Engineer: The target is a DUF4279 domain-containing protein from Betaproteobacteria. Its site is mostly strands, with nonpolar side chains scattered among hydroxyls and charges, so a binder must cover greasy patches without stranding polar groups.

The target sequence is MTESDMKVIAALYIKGDRLMPQDVSAALGILPTTSQVRGEARVTSSGTAFTIKTGLWAVVVERDSADVSAVIYELLEALGPQPGLATLPYVEEVYFDVFVAGVSDEDGDGTCSLELPVWQVNALSTYGLPVRVTVAMGKP

The starting minibinder is SIKKELIIRLLTIKNKYKREGGIDVDFRYEFKDGKIIVEIIGEKLTKEEREAIIDDVEEVIEEILKNN

Analyst: The structures and outcomes here come from computational prediction, and real binding may differ.

Engineer: Take p.Glu20Lys, in the binder's first helix. Glu20 rests against target Leu56 and makes a backbone hydrogen bond with Gln36.

Analyst: Predicted binding is weaker. Lysine keeps Leu56 and bonds to target Thr34 instead of Gln36, while contacts shift elsewhere. The lost bond or the reversed charge may be responsible.

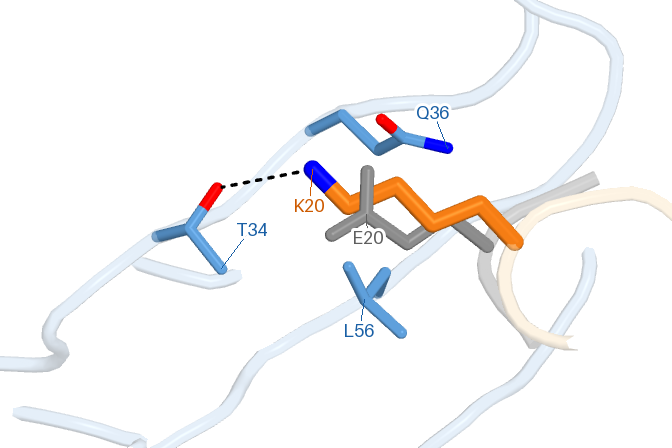
p.Glu20Lys beside target Thr34, Gln36 and Leu56, with the old side chain gray, the new one orange and target residues blue. Throughout, dashed lines are the polar contacts of just the one model drawn; the description keeps to bonds found in a majority of the models.

Engineer: What about p.Ile7Met in the same helix? Ile7 lies against target Val103, Gly138 and Pro140.

Analyst: This mutant is predicted to bind more weakly. Methionine keeps those partners and adds target Lys139, but binder Tyr29 loses its hydrogen bond there. The stiffer, branched isoleucine may fit better.

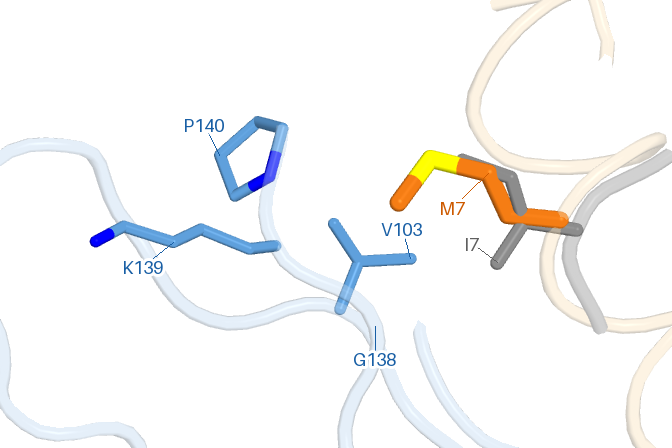
p.Ile7Met with target Val103, Gly138, Lys139 and Pro140.

Engineer: In the second helix, binder Asp55 hydrogen-bonds to target Thr44, Ser46 and the Ser45 backbone. What does p.Asp55Glu do?

Analyst: It leaves predicted binding about level, so the parent sequence stays. Glutamate bonds to the same residues, suggesting that this polar patch accommodates either length.

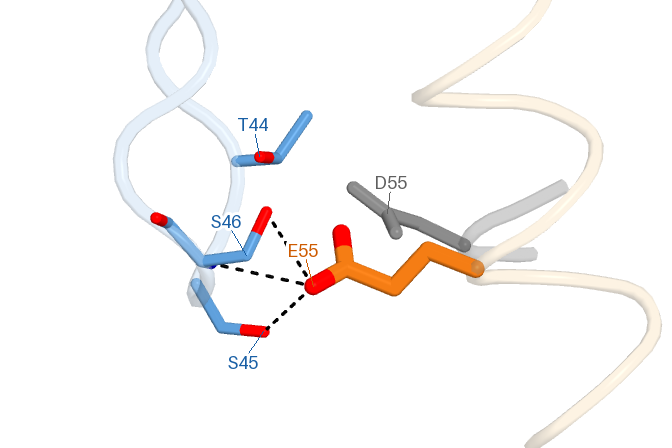
p.Asp55Glu with target Thr44, Ser45 and Ser46.

Engineer: And p.Glu20Asp, shortening the binder residue that meets target Gln36 and Leu56?

Analyst: Predicted binding hardly moves. Aspartate retains both contacts and adds a hydrogen bond to target Tyr13, with no evident benefit.

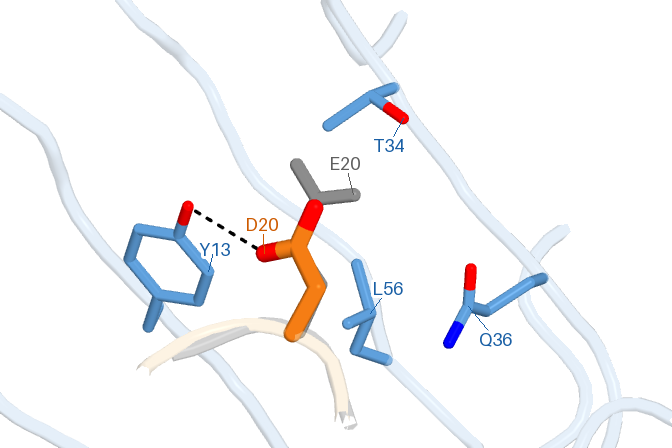
p.Glu20Asp with target Tyr13, Thr34, Gln36 and Leu56.

Engineer: Binder Ile8, in the first helix, touches target Asp5, Lys7 and Val103. How does p.Ile8Leu fare?

Analyst: Expected binding is similar. Leucine also reaches target Met6, Ala101 and Gly102, while binder Thr12 leaves Lys7, so the changes may cancel.

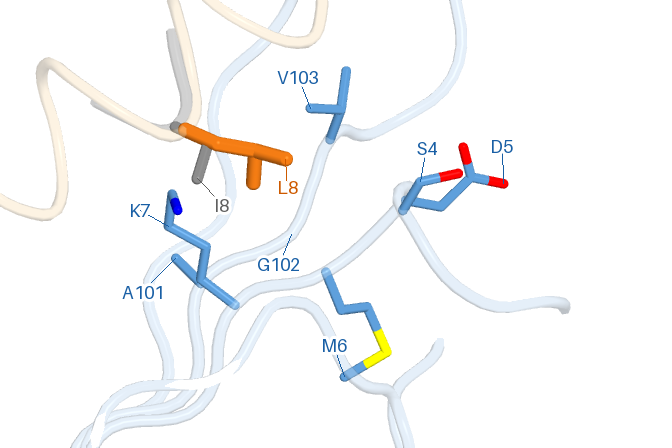
p.Ile8Leu with target Asp5 to Lys7 and Ala101 to Val103.

Engineer: What of p.Ile8Met, replacing that same isoleucine between target Asp5, Lys7 and Val103?

Analyst: The prediction is weaker binding. Methionine touches only target Asp5 and Met6, so it probably fails to bridge the two stretches of target chain.

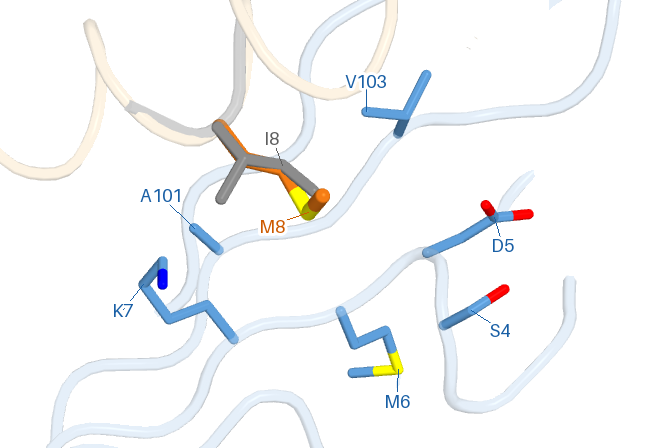
p.Ile8Met with target Asp5, Met6, Lys7 and Val103.

Engineer: Consider p.Arg19Phe in the first helix. Arg19 lies against target Tyr13 and Tyr95, forms a salt bridge with Asp97, hydrogen-bonds to Thr134 and has a backbone bond with Lys15.

Analyst: Predicted binding weakens. Only the backbone bond survives, likely because a phenyl ring supplies neither arginine's charge nor its hydrogen-bond donors.

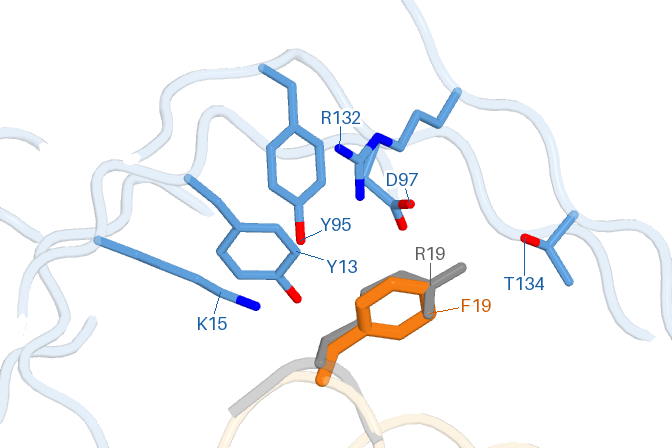
p.Arg19Phe with target Tyr13, Lys15, Tyr95, Asp97 and Thr134.

Engineer: Binder Ala52, in the second helix, meets target Phe50. What happens with p.Ala52Ser?

Analyst: Little changes in predicted binding. Serine leaves Phe50 and only grazes target Thr44, suggesting that the alanine contact contributes little.

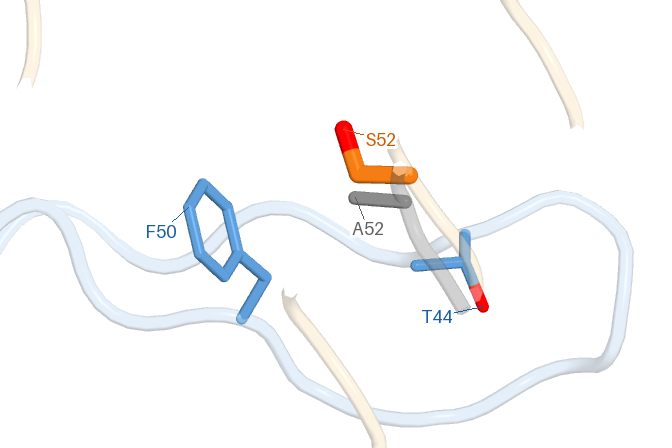
p.Ala52Ser with target Thr44 and Phe50.

Engineer: Early in the first helix, binder Lys3 leans on target Pro140. And p.Lys3Arg?

Analyst: Modelled binding is comparable. Arginine leans on the same proline, and presumably either long side chain can cover it.

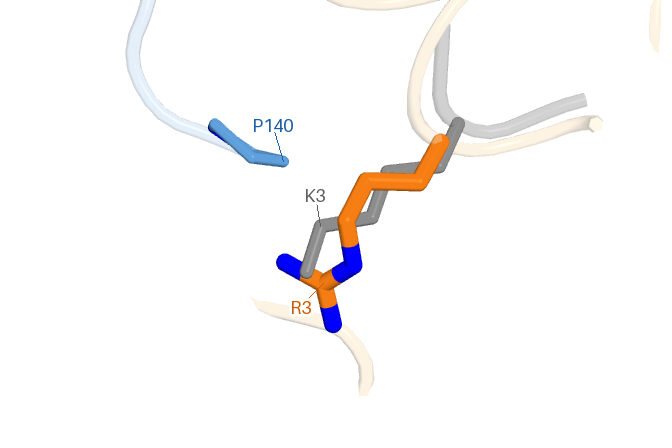
p.Lys3Arg with target Pro140.

Engineer: Next door, p.Lys4Glu reverses a charge. Lys4 forms a salt bridge with target Asp5 and touches Val103.

Analyst: Predicted binding holds steady. Glutamate keeps Val103 but puts like charges together at Asp5, and the second helix loses some contact with target Thr48. Water may screen these charges, though the contacts don't explain the tolerance.

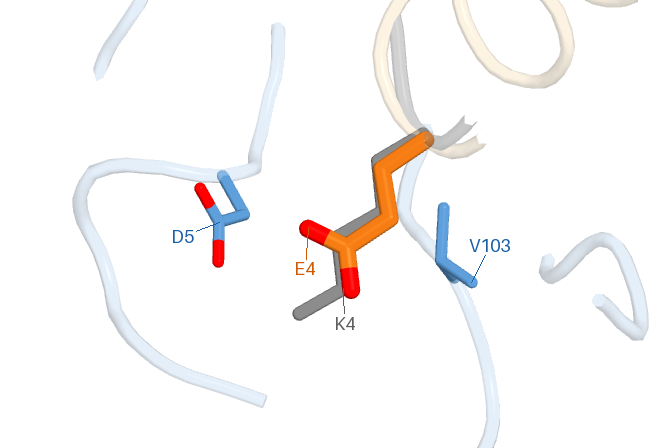
p.Lys4Glu with target Asp5 and Val103.

Engineer: Binder Glu49, in the second helix, forms a salt bridge with target Lys53. What follows from p.Glu49Gln?

Analyst: Weaker binding is predicted. Glutamine finds no lasting partner, and binder Glu48 leaves target Thr48. That second loss also occurs harmlessly with p.Lys4Glu, so the missing charge pair is the likelier cause.

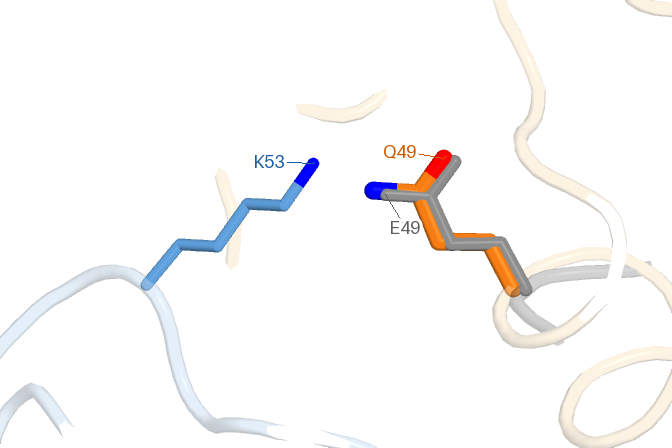
p.Glu49Gln with target Lys53.

Engineer: How about p.Glu51Gln in that helix? Glu51 touches target Thr48 and hydrogen-bonds to it.

Analyst: Predicted binding is stronger, and this mutant becomes the parent sequence. Glutamine stays against Thr48 without the hydrogen bond, so the contacts don't explain the gain. Perhaps a neutral amide costs less to withdraw from water than a carboxylate.

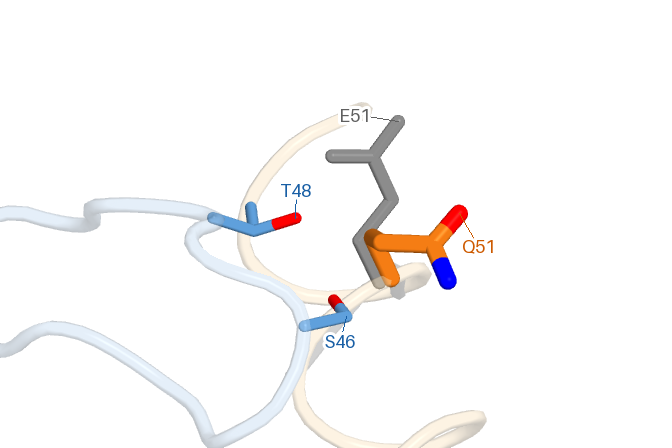
p.Glu51Gln with target Ser46 and Thr48.

Engineer: On that background, take p.Gly21Leu. Gly21, in the first helix, has no persistent contact with the target.

Analyst: The edit strengthens predicted binding and joins Gln51 in the parent sequence. Leucine reaches target Phe50, and binder Lys16 gains a salt bridge with target Glu62. Covering the aromatic ring plausibly helps, as might the new charge pair or a steadier helix without glycine.

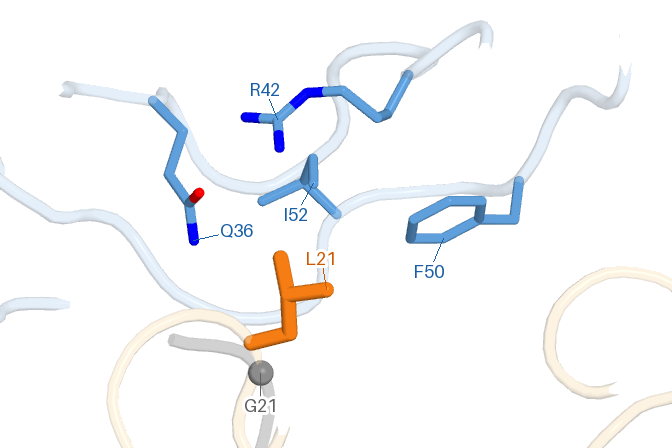
p.Gly21Leu with target Gln36, Arg42, Phe50 and Ile52.

Engineer: Binder Asn15, also in the first helix, sits against target Phe99. What does p.Asn15Tyr bring?

Analyst: Predicted binding roughly matches the new parent sequence. Tyrosine keeps Phe99, reaches target Ile9 and hydrogen-bonds to Tyr13 and Asp97. Those bonds may merely replace ones made with water.

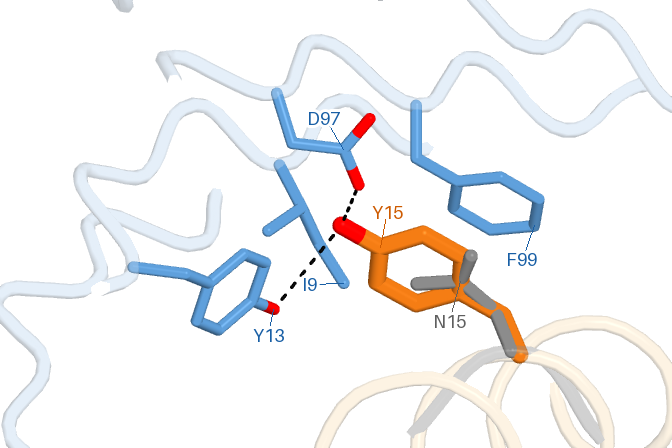
p.Asn15Tyr with target Ile9, Tyr13, Asp97 and Phe99.

Engineer: In the binder's first strand, Tyr29 hydrogen-bonds to the backbone of target Lys139. What about p.Tyr29His?

Analyst: There is no appreciable change in predicted binding. Histidine makes no stable target contact, so that bond appears dispensable.

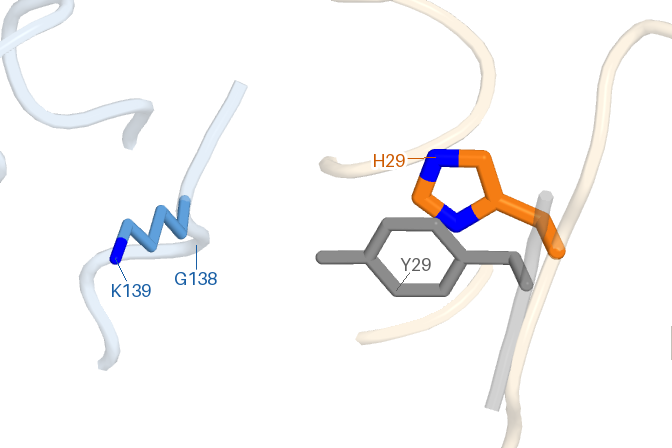
p.Tyr29His with target Gly138 and Lys139.

Engineer: In the current parent sequence, Ile8 touches target Asp5, Lys7, Ala101, Gly102 and Val103. How does p.Ile8Val compare?

Analyst: The two are predicted to bind about equally. Valine keeps Lys7, Ala101 and Gly102. Like leucine, and unlike methionine, it spans both stretches of target chain, which may be enough.

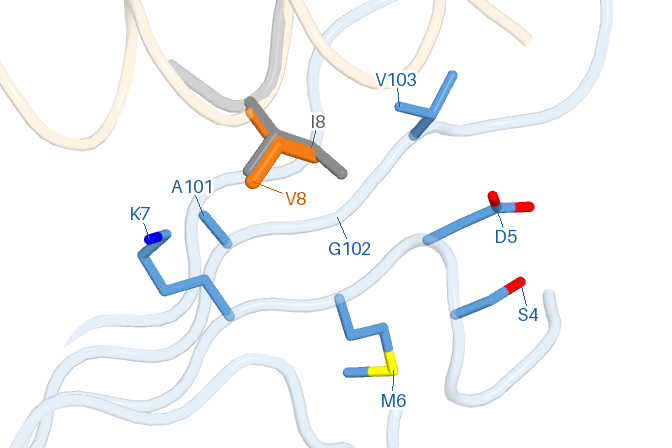
p.Ile8Val with target Asp5, Lys7 and Ala101 to Val103.

Engineer: And p.Glu20Phe, where the binder's glutamate still meets target Gln36 and Leu56?

Analyst: Predicted binding is much the same. Phenylalanine keeps both and adds target Tyr13, Thr34 and Val60. Negative charge therefore seems unnecessary here. Of the replacements tried, only lysine is positive and only lysine loses the Gln36 bond.

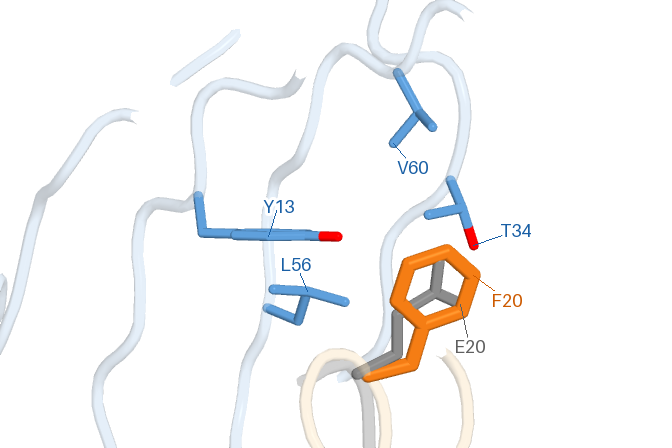
p.Glu20Phe with target Tyr13, Thr34, Leu56 and Val60.

Engineer: Which design comes out best overall?

Analyst: The one carrying p.Gly21Leu and p.Glu51Gln. Its predicted binding is far stronger than the starting design's, and its interface is modelled with confidence.

Its sequence is SIKKELIIRLLTIKNKYKRELGIDVDFRYEFKDGKIIVEIIGEKLTKEERQAIIDDVEEVIEEILKNN

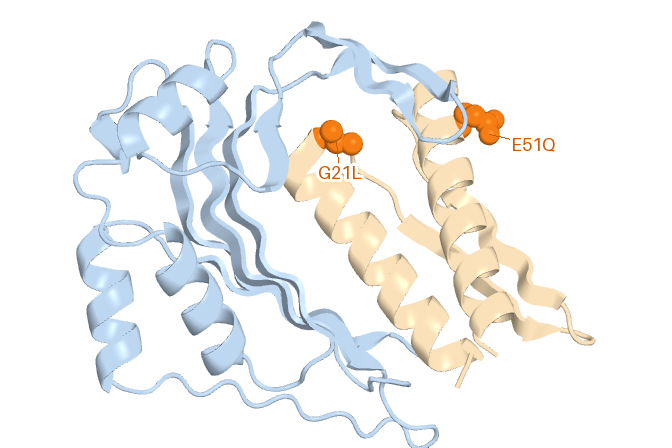
The whole final complex, with the target pale blue, the binder pale orange, and binder Leu21 and Gln51 as orange spheres.

Engineer: So what does this target want from a binder?

Analyst: On the first helix, the predictions favor branched nonpolar side chains: isoleucine at position 7 against target Val103 and Pro140, isoleucine, leucine or valine at 8, and leucine at 21 against target Phe50. They also favor arginine at 19, paired with target Asp97. On the second helix, they favor glutamate at 49 facing target Lys53 and neutral glutamine at 51 beside target Thr48, with either acid at 55.

They disfavor methionine at binder positions 7 and 8, lysine at 20, and giving up the salt bridges at 19 or 49. Positions 3, 4, 15, 29 and 52 tolerate the edits tried, and extra contacts alone do not ensure stronger predicted binding.